Shaping a minibinder against a MarR family regulator

A phenylalanine on a helix near the target's C-terminus is the landmark of this site, with both helices of the starting 74-residue minibinder resting against it. The target is a DNA-binding MarR family transcriptional regulator from Bacillota. All structures and outcomes here are computed predictions, untested by experiment.

Target sequence: MNSSQAILLSHIYQSIEEHIEINRKYLEKTMALSGPSVTNLLNGLEKSGFITRSSNPDDGRNLRIDLTAKAKQFLSERSDAFSKSEELITQGMSDAEKAMFASLLTRAFENVEKQPPK

Starting binder: LPKSVEREVDSILRQGSAALKVDQEAIARIKEEAKRTGDMAKGAREANRVTRRIIKQAPFFLYVAGQVVLNYLN

In silico complex, binder last:
């Protein structure tokens, strides 16, 4: 499983935990990926046994993605520990403080992105 | 570092920046919608959900980028 697949899988897991209905447009928008990129990553994740996709007679509108036991085990060993650390880090922060923290994280990424590859 | 490793790290961080910007723009739109409709409680709830997503995702992007470098060095 490559880095791009791991990032998408973690996002799917988080979205399911938040009870968000996942469709291809949602993934494209929230992960800033093109349609072909989402398709390729989902195909790779399915082929590697991390997700299943339901056959749907109306495939153009609905995408049902389920995590396999393999994916849940993989993510549980990594993502749950990481998610618990985030909850501990923000413990005691108000909603306003969390919003500021999220804004600062976003700005930190922008600063790194602006650096050209050496 | 090899060019391929640098490109993979850059790709991860650029995707991270783009995704976090999408989420920040979504928060701004949620707040504007709440002002327009007057439903401030719904707006706060939705904005907080997106804020939590940013806080969870940003460190994971950094973690994945770091793993790319560590895998090369090992």
């Amino acid at each position: 499983m490559n880095s791009s697949q791991a990032i998408l899988l973690s996002h799917i897991y988080q979205s399911i935990e938040e009870h968000i209905e996942i469709n291809r447009k949602y993934l494209e928008k929230t992960m800033a990926l093109s349609g072909p990129s989402v398709t390729n990553l989902l195909n790779g994740l399915e082929k590697s046994g991390f997700i299943t996709r339901s056959s749907n007679p109306d495939d153009g509108r609905n995408l049902r993605i389920d995590l396999t036991a393999k994916a849940k085990q993989f993510l549980s060993e990594r993502s749950d520990a990481f998610s618990k650390s985030e909850e501990l880090i923000t413990q005691g922060m108000s909603d306003a403080e969390k919003a500021m923290f999220a804004s600062l994280l976003t700005r930190a990424f922008e600063n790194v992105e602006k650096q050209p590859p050496k | 570092l090899p060019k391929s490793v640098e490109r993979e790290v850059d790709s991860i961080l650029r995707q991270g920046s783009a995704a976090l910007k999408v989420d920040q723009e979504a928060i701004a739109r949620i707040k504007e919608e709440a002002k327009r409709t007057g439903d401030m409680a719904k707006g706060a709830r939705e904005a907080n959900r997106v804020t939590r997503r940013i806080i969870k995702q940003a460190p994971f992007f950094l973690y994945v980028a770091g793993q790319v470098v560590l895998n090369y060095l090992n």

Each candidate is built on the incumbent, the best design so far, and compared with it. Substitutions are always in the binder, and the residues they touch belong to the target.

We begin with Q15M, in the binder's first helix, where the glutamine rests on target L33. For binding to the target, the substitution is predicted to be beneficial, and this candidate becomes the incumbent. Methionine keeps L33 and also reaches S4, I7 and M31. A flexible nonpolar chain probably suits this largely hydrophobic patch better than an amide does.

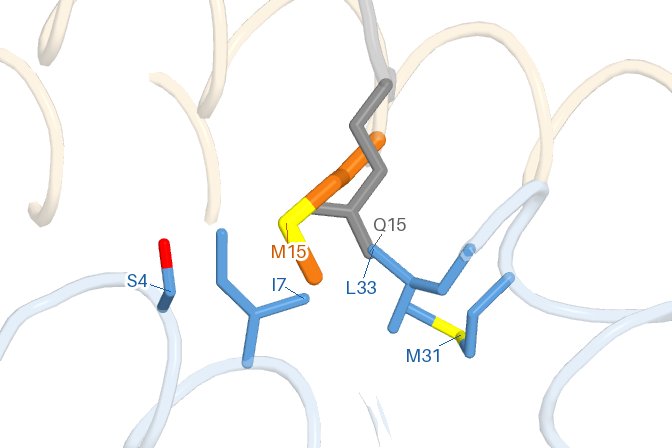
Q15M beside target S4, I7, M31 and L33, with the old side chain gray, the new one orange and target residues blue. In every panel, a dashed line is a polar contact in that particular model; the description keeps to bonds found in a majority of the models.

R53L+Y63V alters the second helix, where R53 forms a salt bridge with target E18 and Y63 lies against F82. The predicted effect on binding is detrimental. L53 touches Q14 instead, while V63 still meets F82. Losing the charge pair or shrinking the aromatic side chain could each be responsible.

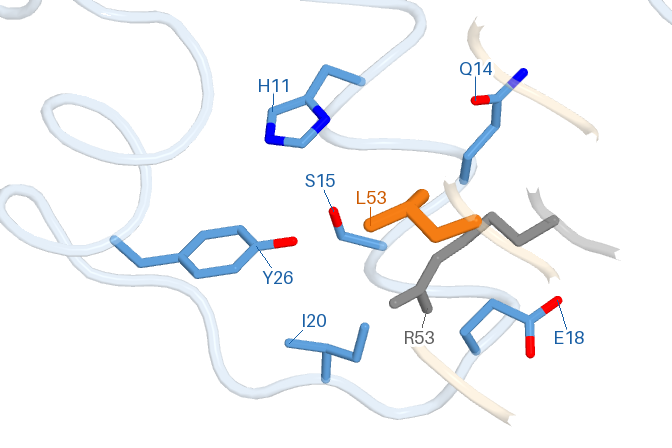
R53L with target H11, Q14, S15, E18, I20 and Y26.

In D10W+T51Q, the aspartate starts against K118 at the target's tail, and the threonine against K98. With both applied, binding should weaken. W10 lies on V112, P116 and P117 and hydrogen-bonds to the backbone of V112 and E113, while Q51 shifts to A99. Contacts with a probably mobile tail may be worth little, though either substitution could be at fault.

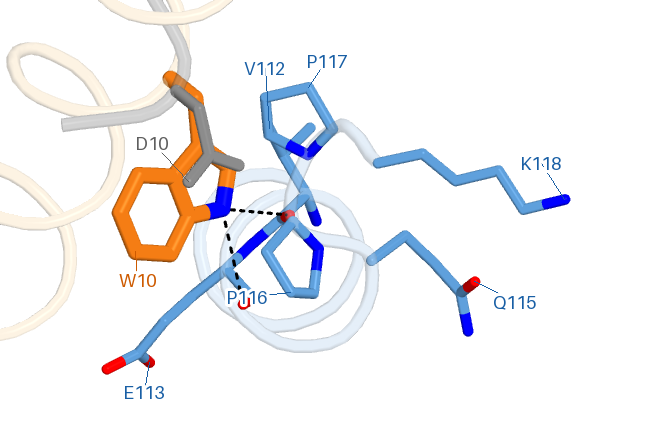
D10W with target V112, E113 and Q115 through K118.

V64Y replaces a second-helix valine that touches target S3 and I7. The predicted consequence is essentially preserved binding, so the incumbent stays. Y64 keeps both partners, adds A6, and hydrogen-bonds to R78 and, through its backbone, to S3. There appears to be room for a ring, but no net reward.

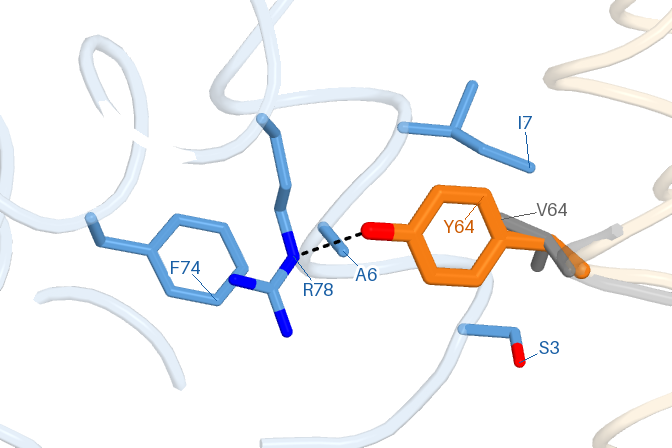
V64Y with target S3, A6, I7, F74 and R78.

P59L changes a proline in the second helix that sits on target F82. This candidate is expected to surpass the incumbent in binding, and it takes over. Leucine extends to E86 and I89, and binder R52 gains salt bridges with E86 and E87. Leucine likely covers more nonpolar surface, and restoring a backbone NH may also steady the helix.

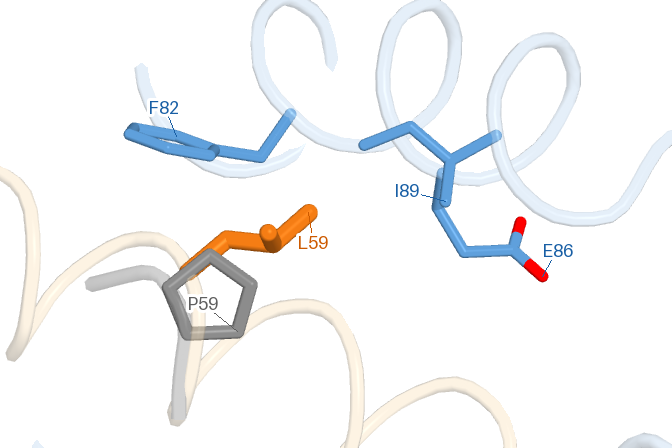
P59L with target F82, E86 and I89.

Next is K56R. The lysine hydrogen-bonds to target S79 and S83 and lies along F82, S83 and E86. The modelled binding verdict is steady, and lysine is retained. Arginine keeps the packing without the hydrogen bonds, suggesting that a long, positive side chain matters more than those particular bonds.

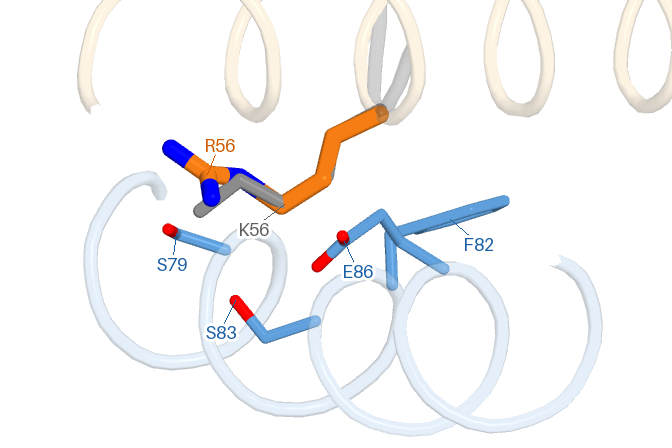
K56R with target S79, F82, S83 and E86.

N48R+Q57Y replaces two second-helix amides: N48 hydrogen-bonds to target D95, and Q57 both bonds to and rests on Q14. The pair is predicted to benefit binding and is carried forward. R48 makes a salt bridge with D95, while Y57 lies on Q14 and hydrogen-bonds to H11. Both changes make chemical sense, and neither can be credited alone.

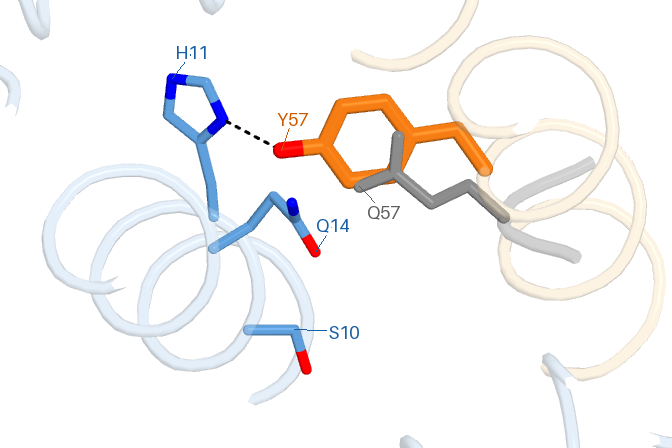
Q57Y with target S10, H11 and Q14.

R14Y+R49K changes an arginine in each helix, R14 lying against target E113 and R49 pairing with E18. The computed effect on binding is unfavorable. Y14 spreads over A32, E113, P116 and P117, but K49 only grazes E18. The lost salt bridge may matter, as may removing a positive charge beside E113.

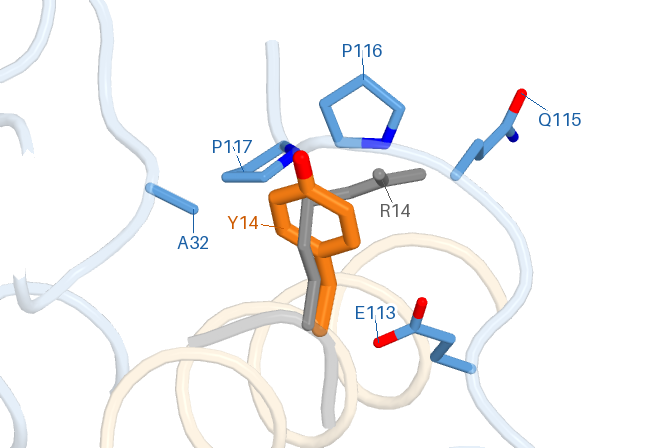
R14Y with target A32, E113, Q115, P116 and P117.

Q24M acts on a first-helix glutamine that hydrogen-bonds to target T106 and the backbone of A102. Once it is applied, the hold on the target should loosen. Methionine touches S103 and T106 but makes neither bond, so the amide probably supplies something that packing cannot replace.

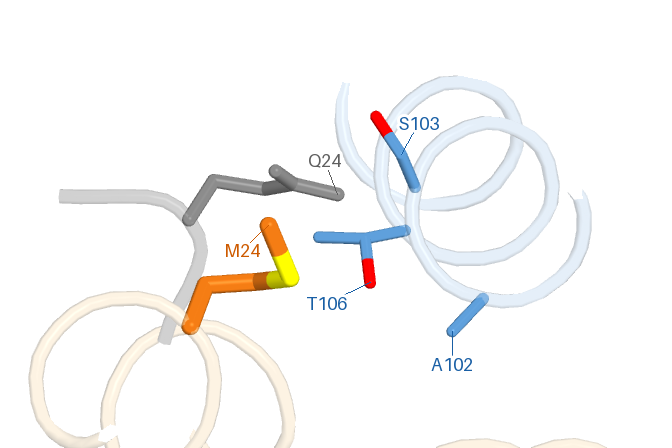
Q24M with target A102, S103 and T106.

Q24M+I54L combines that substitution with a change to the second-helix isoleucine on target A102. The expected consequence is weakened binding. L54 still touches A102, and M24 again lacks the hydrogen bonds. Their loss could be explanation enough, so we learn little about leucine except that it offers no rescue.

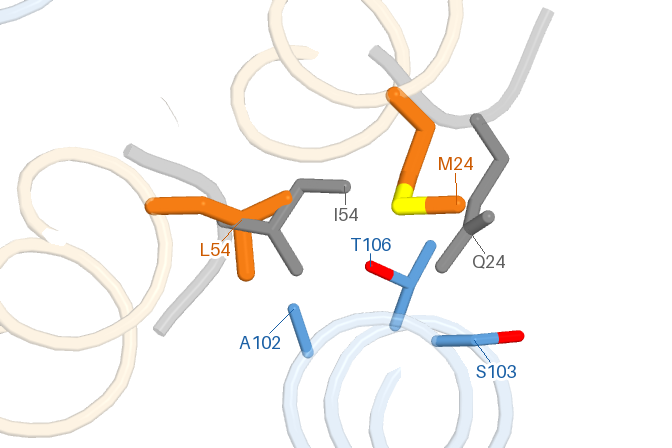
Q24M+I54L with target A102, S103 and T106.

T51V swaps the hydroxyl of the threonine beside target K98 for a methyl group. This candidate is expected to fall short of the incumbent in binding. Valine keeps K98 and adds A99, so the contacts do not explain the result. Perhaps this spot next to a charged residue prefers some polarity.

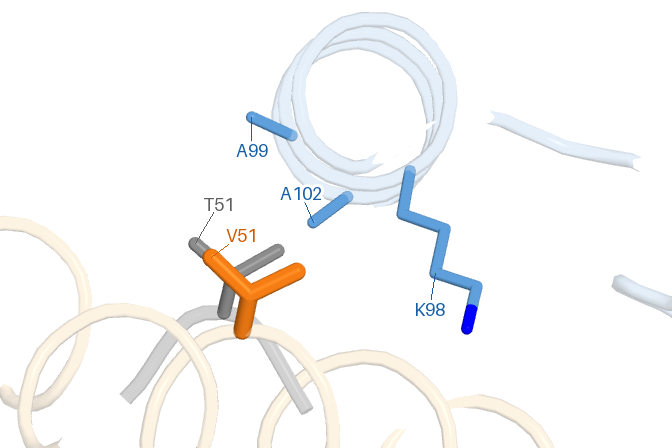
T51V with target K98, A99 and A102.

In M15L+I55Y, the methionine spans target S4, I7, M31 and L33, and the second-helix isoleucine sits among E86, T90, F101, A102 and L105. The predicted verdict is worsened binding. L15 retains only I7 and L33, while Y55 trades L105 for K98. Shorter reach at 15 and extra bulk at 55 are both plausible causes.

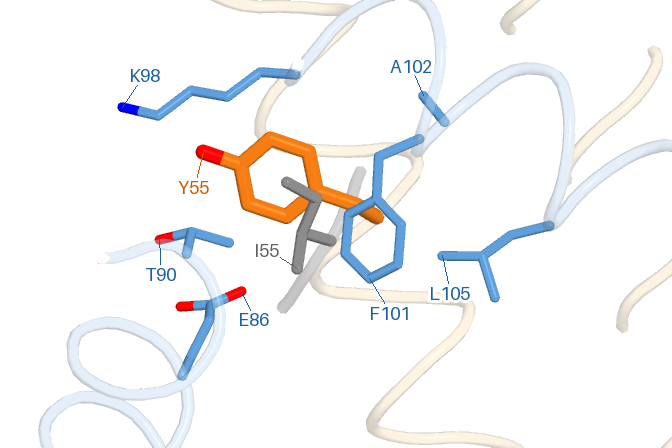
I55Y with target E86, T90, K98, F101, A102 and L105.

V68D changes a second-helix valine that hardly reaches target S3. For binding, it is predicted to be harmful. Aspartate is just as distant, so direct contacts say little. Its poor helix propensity or its charge may unsettle the binder, whose E8 loses a hydrogen bond to target S3.

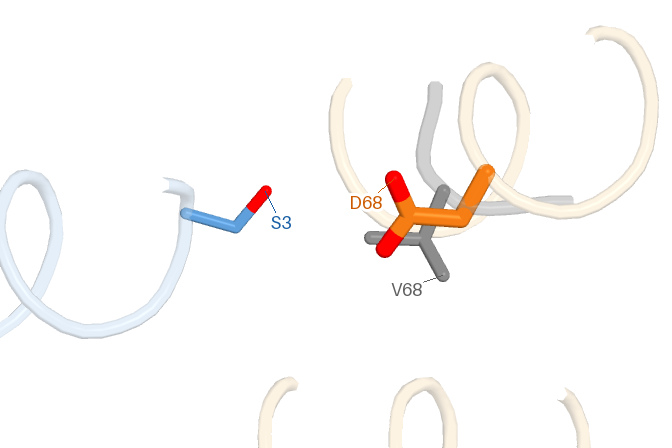
V68D with target S3.

R52V replaces the arginine that bridges to target E86 and E87. Its modelled effect on binding is detrimental. Valine scarcely reaches E86 and cannot pair with either glutamate, which suggests that this acidic patch needs a long, positive partner.

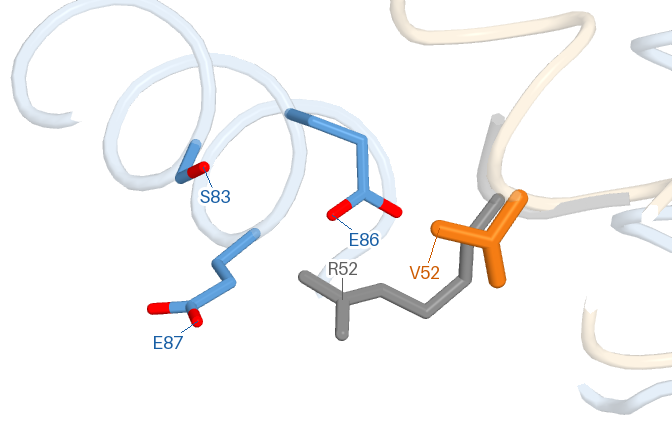
R52V with target S83, E86 and E87.

In K21I+L59Y, the first-helix lysine touches target E110 and pairs with E113, while the leucine covers F82, S85, E86 and I89. With these substitutions, binding should weaken. I21 keeps only E110. Y59 meets A81, S85 and I89 but leaves F82 and E86, and binder R52 loses its salt bridges. Lost charge pairing and a poorly fitting ring may both contribute.

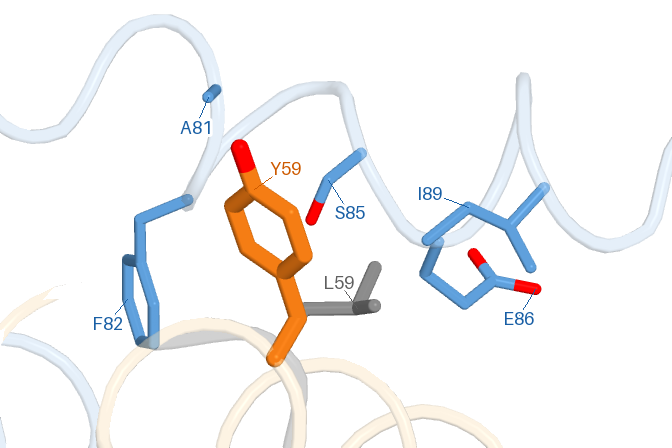
L59Y with target A81, F82, S85, E86 and I89.

I54F+V64F places rings where isoleucine touches target A102 and valine touches S3 and I7. The predicted consequence is greatly weakened binding. F54 extends to L105 and T106, F64 exchanges I7 for A6, and binder L13 comes off target F109. Since tyrosine was tolerated at 64 in an earlier incumbent, crowding at 54 is the likelier cause, though it is not tested alone.

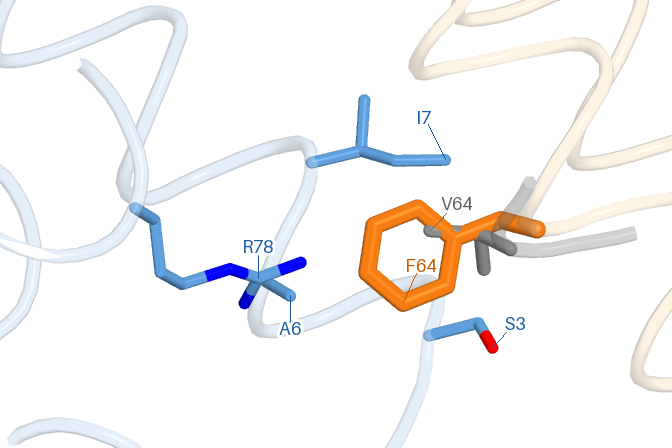
V64F with target S3, A6, I7 and R78.

A18N+L20K alters the first helix, where the alanine meets target M31 and A32 and the leucine lies on T106 and F109. This candidate is expected to bind far less well than the incumbent. The complex cannot be placed reliably, so there are no new contacts to read. Burying a charge against F109 would be costly, and asparagine may also fit poorly.

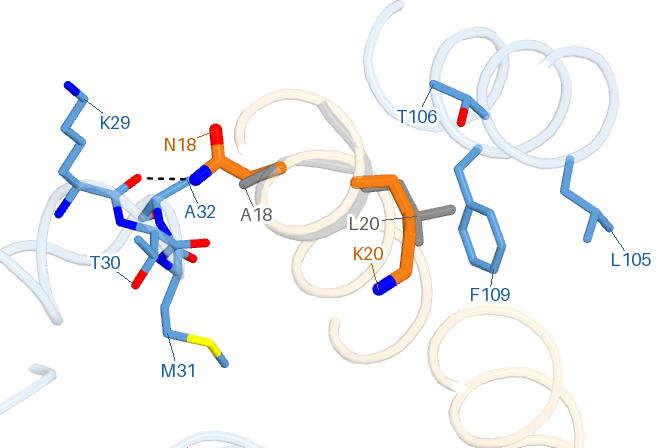
A18N+L20K with target K29 through A32, L105, T106 and F109.

S11E+Y57L changes a first-helix serine that just brushes target S4, and the tyrosine that rests on Q14 and bonds to H11. The computed verdict is improved binding, making this the incumbent. E11 only skims S4 and L33, and L57 keeps Q14 without the hydrogen bond. Binder A18 now reaches target H11, and binder R14 bonds to the backbone of M31. The first helix may be settling into a better position, through either substitution or both.

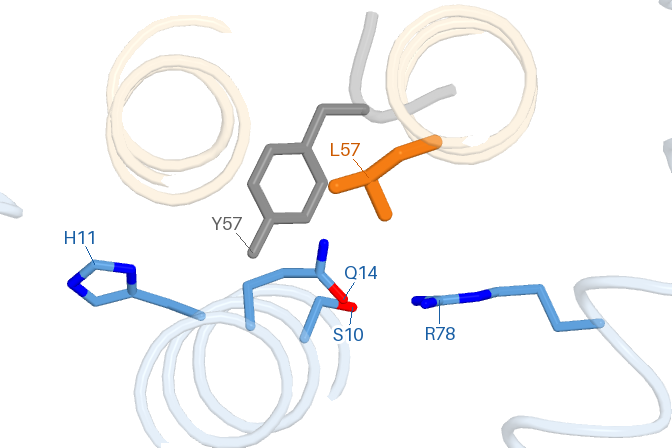
Y57L with target S10, H11, Q14 and R78.

M15F puts a ring in place of the methionine contacting target S4, I7, M31 and L33. It is predicted to be very harmful to binding. F15 keeps all but S4, while binder R14 loses its bond to M31 and binder A18 leaves H11. A rigid ring probably displaces the helix where methionine can bend to fit.

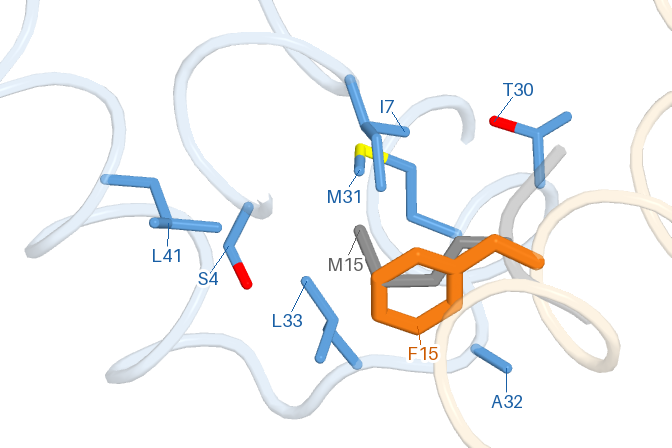
M15F with target S4, I7, T30 through L33, and L41.

The best design overall is therefore the incumbent produced by S11E+Y57L. Relative to the start it carries S11E, Q15M, N48R, Q57L and P59L. It is predicted to bind far better, with a confidently modelled interface.

Final binder: LPKSVEREVDEILRMGSAALKVDQEAIARIKEEAKRTGDMAKGAREARRVTRRIIKLALFFLYVAGQVVLNYLN

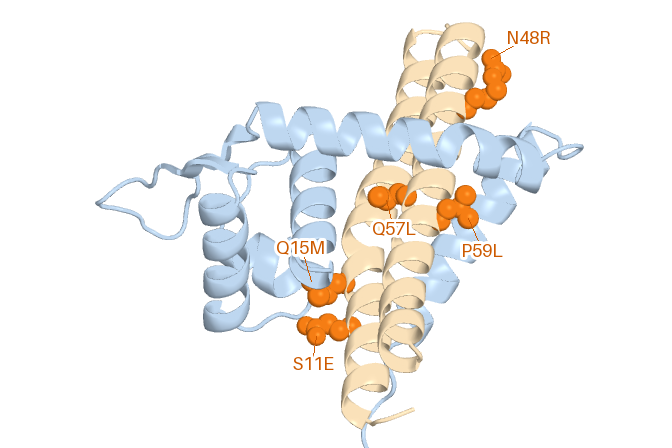
The whole final complex, with the target pale blue, the binder pale orange and side chains that differ from the start as orange spheres.

The predictions favor a binder with a closely fitted nonpolar core. Binder L13, L20, A58, F61 and L62 gather around target F109, and binder L59, F60 and Y63 cover target F82. The clearest preferences are for flexible methionine at 15, against target I7, M31 and L33, and for leucine over proline at 59. Aliphatic side chains serve at 54, 55 and 57.

Around that core, the predictions favor an amide at binder 24 for target A102 and T106, threonine at 51, and arginine at 52 for target E86 and E87. Lysine or arginine works at 56. Positive residues at 48 for target D95, and at 49 and 53 for E18, also look useful, although that evidence comes from paired substitutions. Avoid phenylalanine at 15, aspartate at 68, and nonpolar replacements for these polar partners. Be wary, too, of rings at 54, 55 and 59 and of charge at 20, and do not assume that extra contacts mean stronger predicted binding.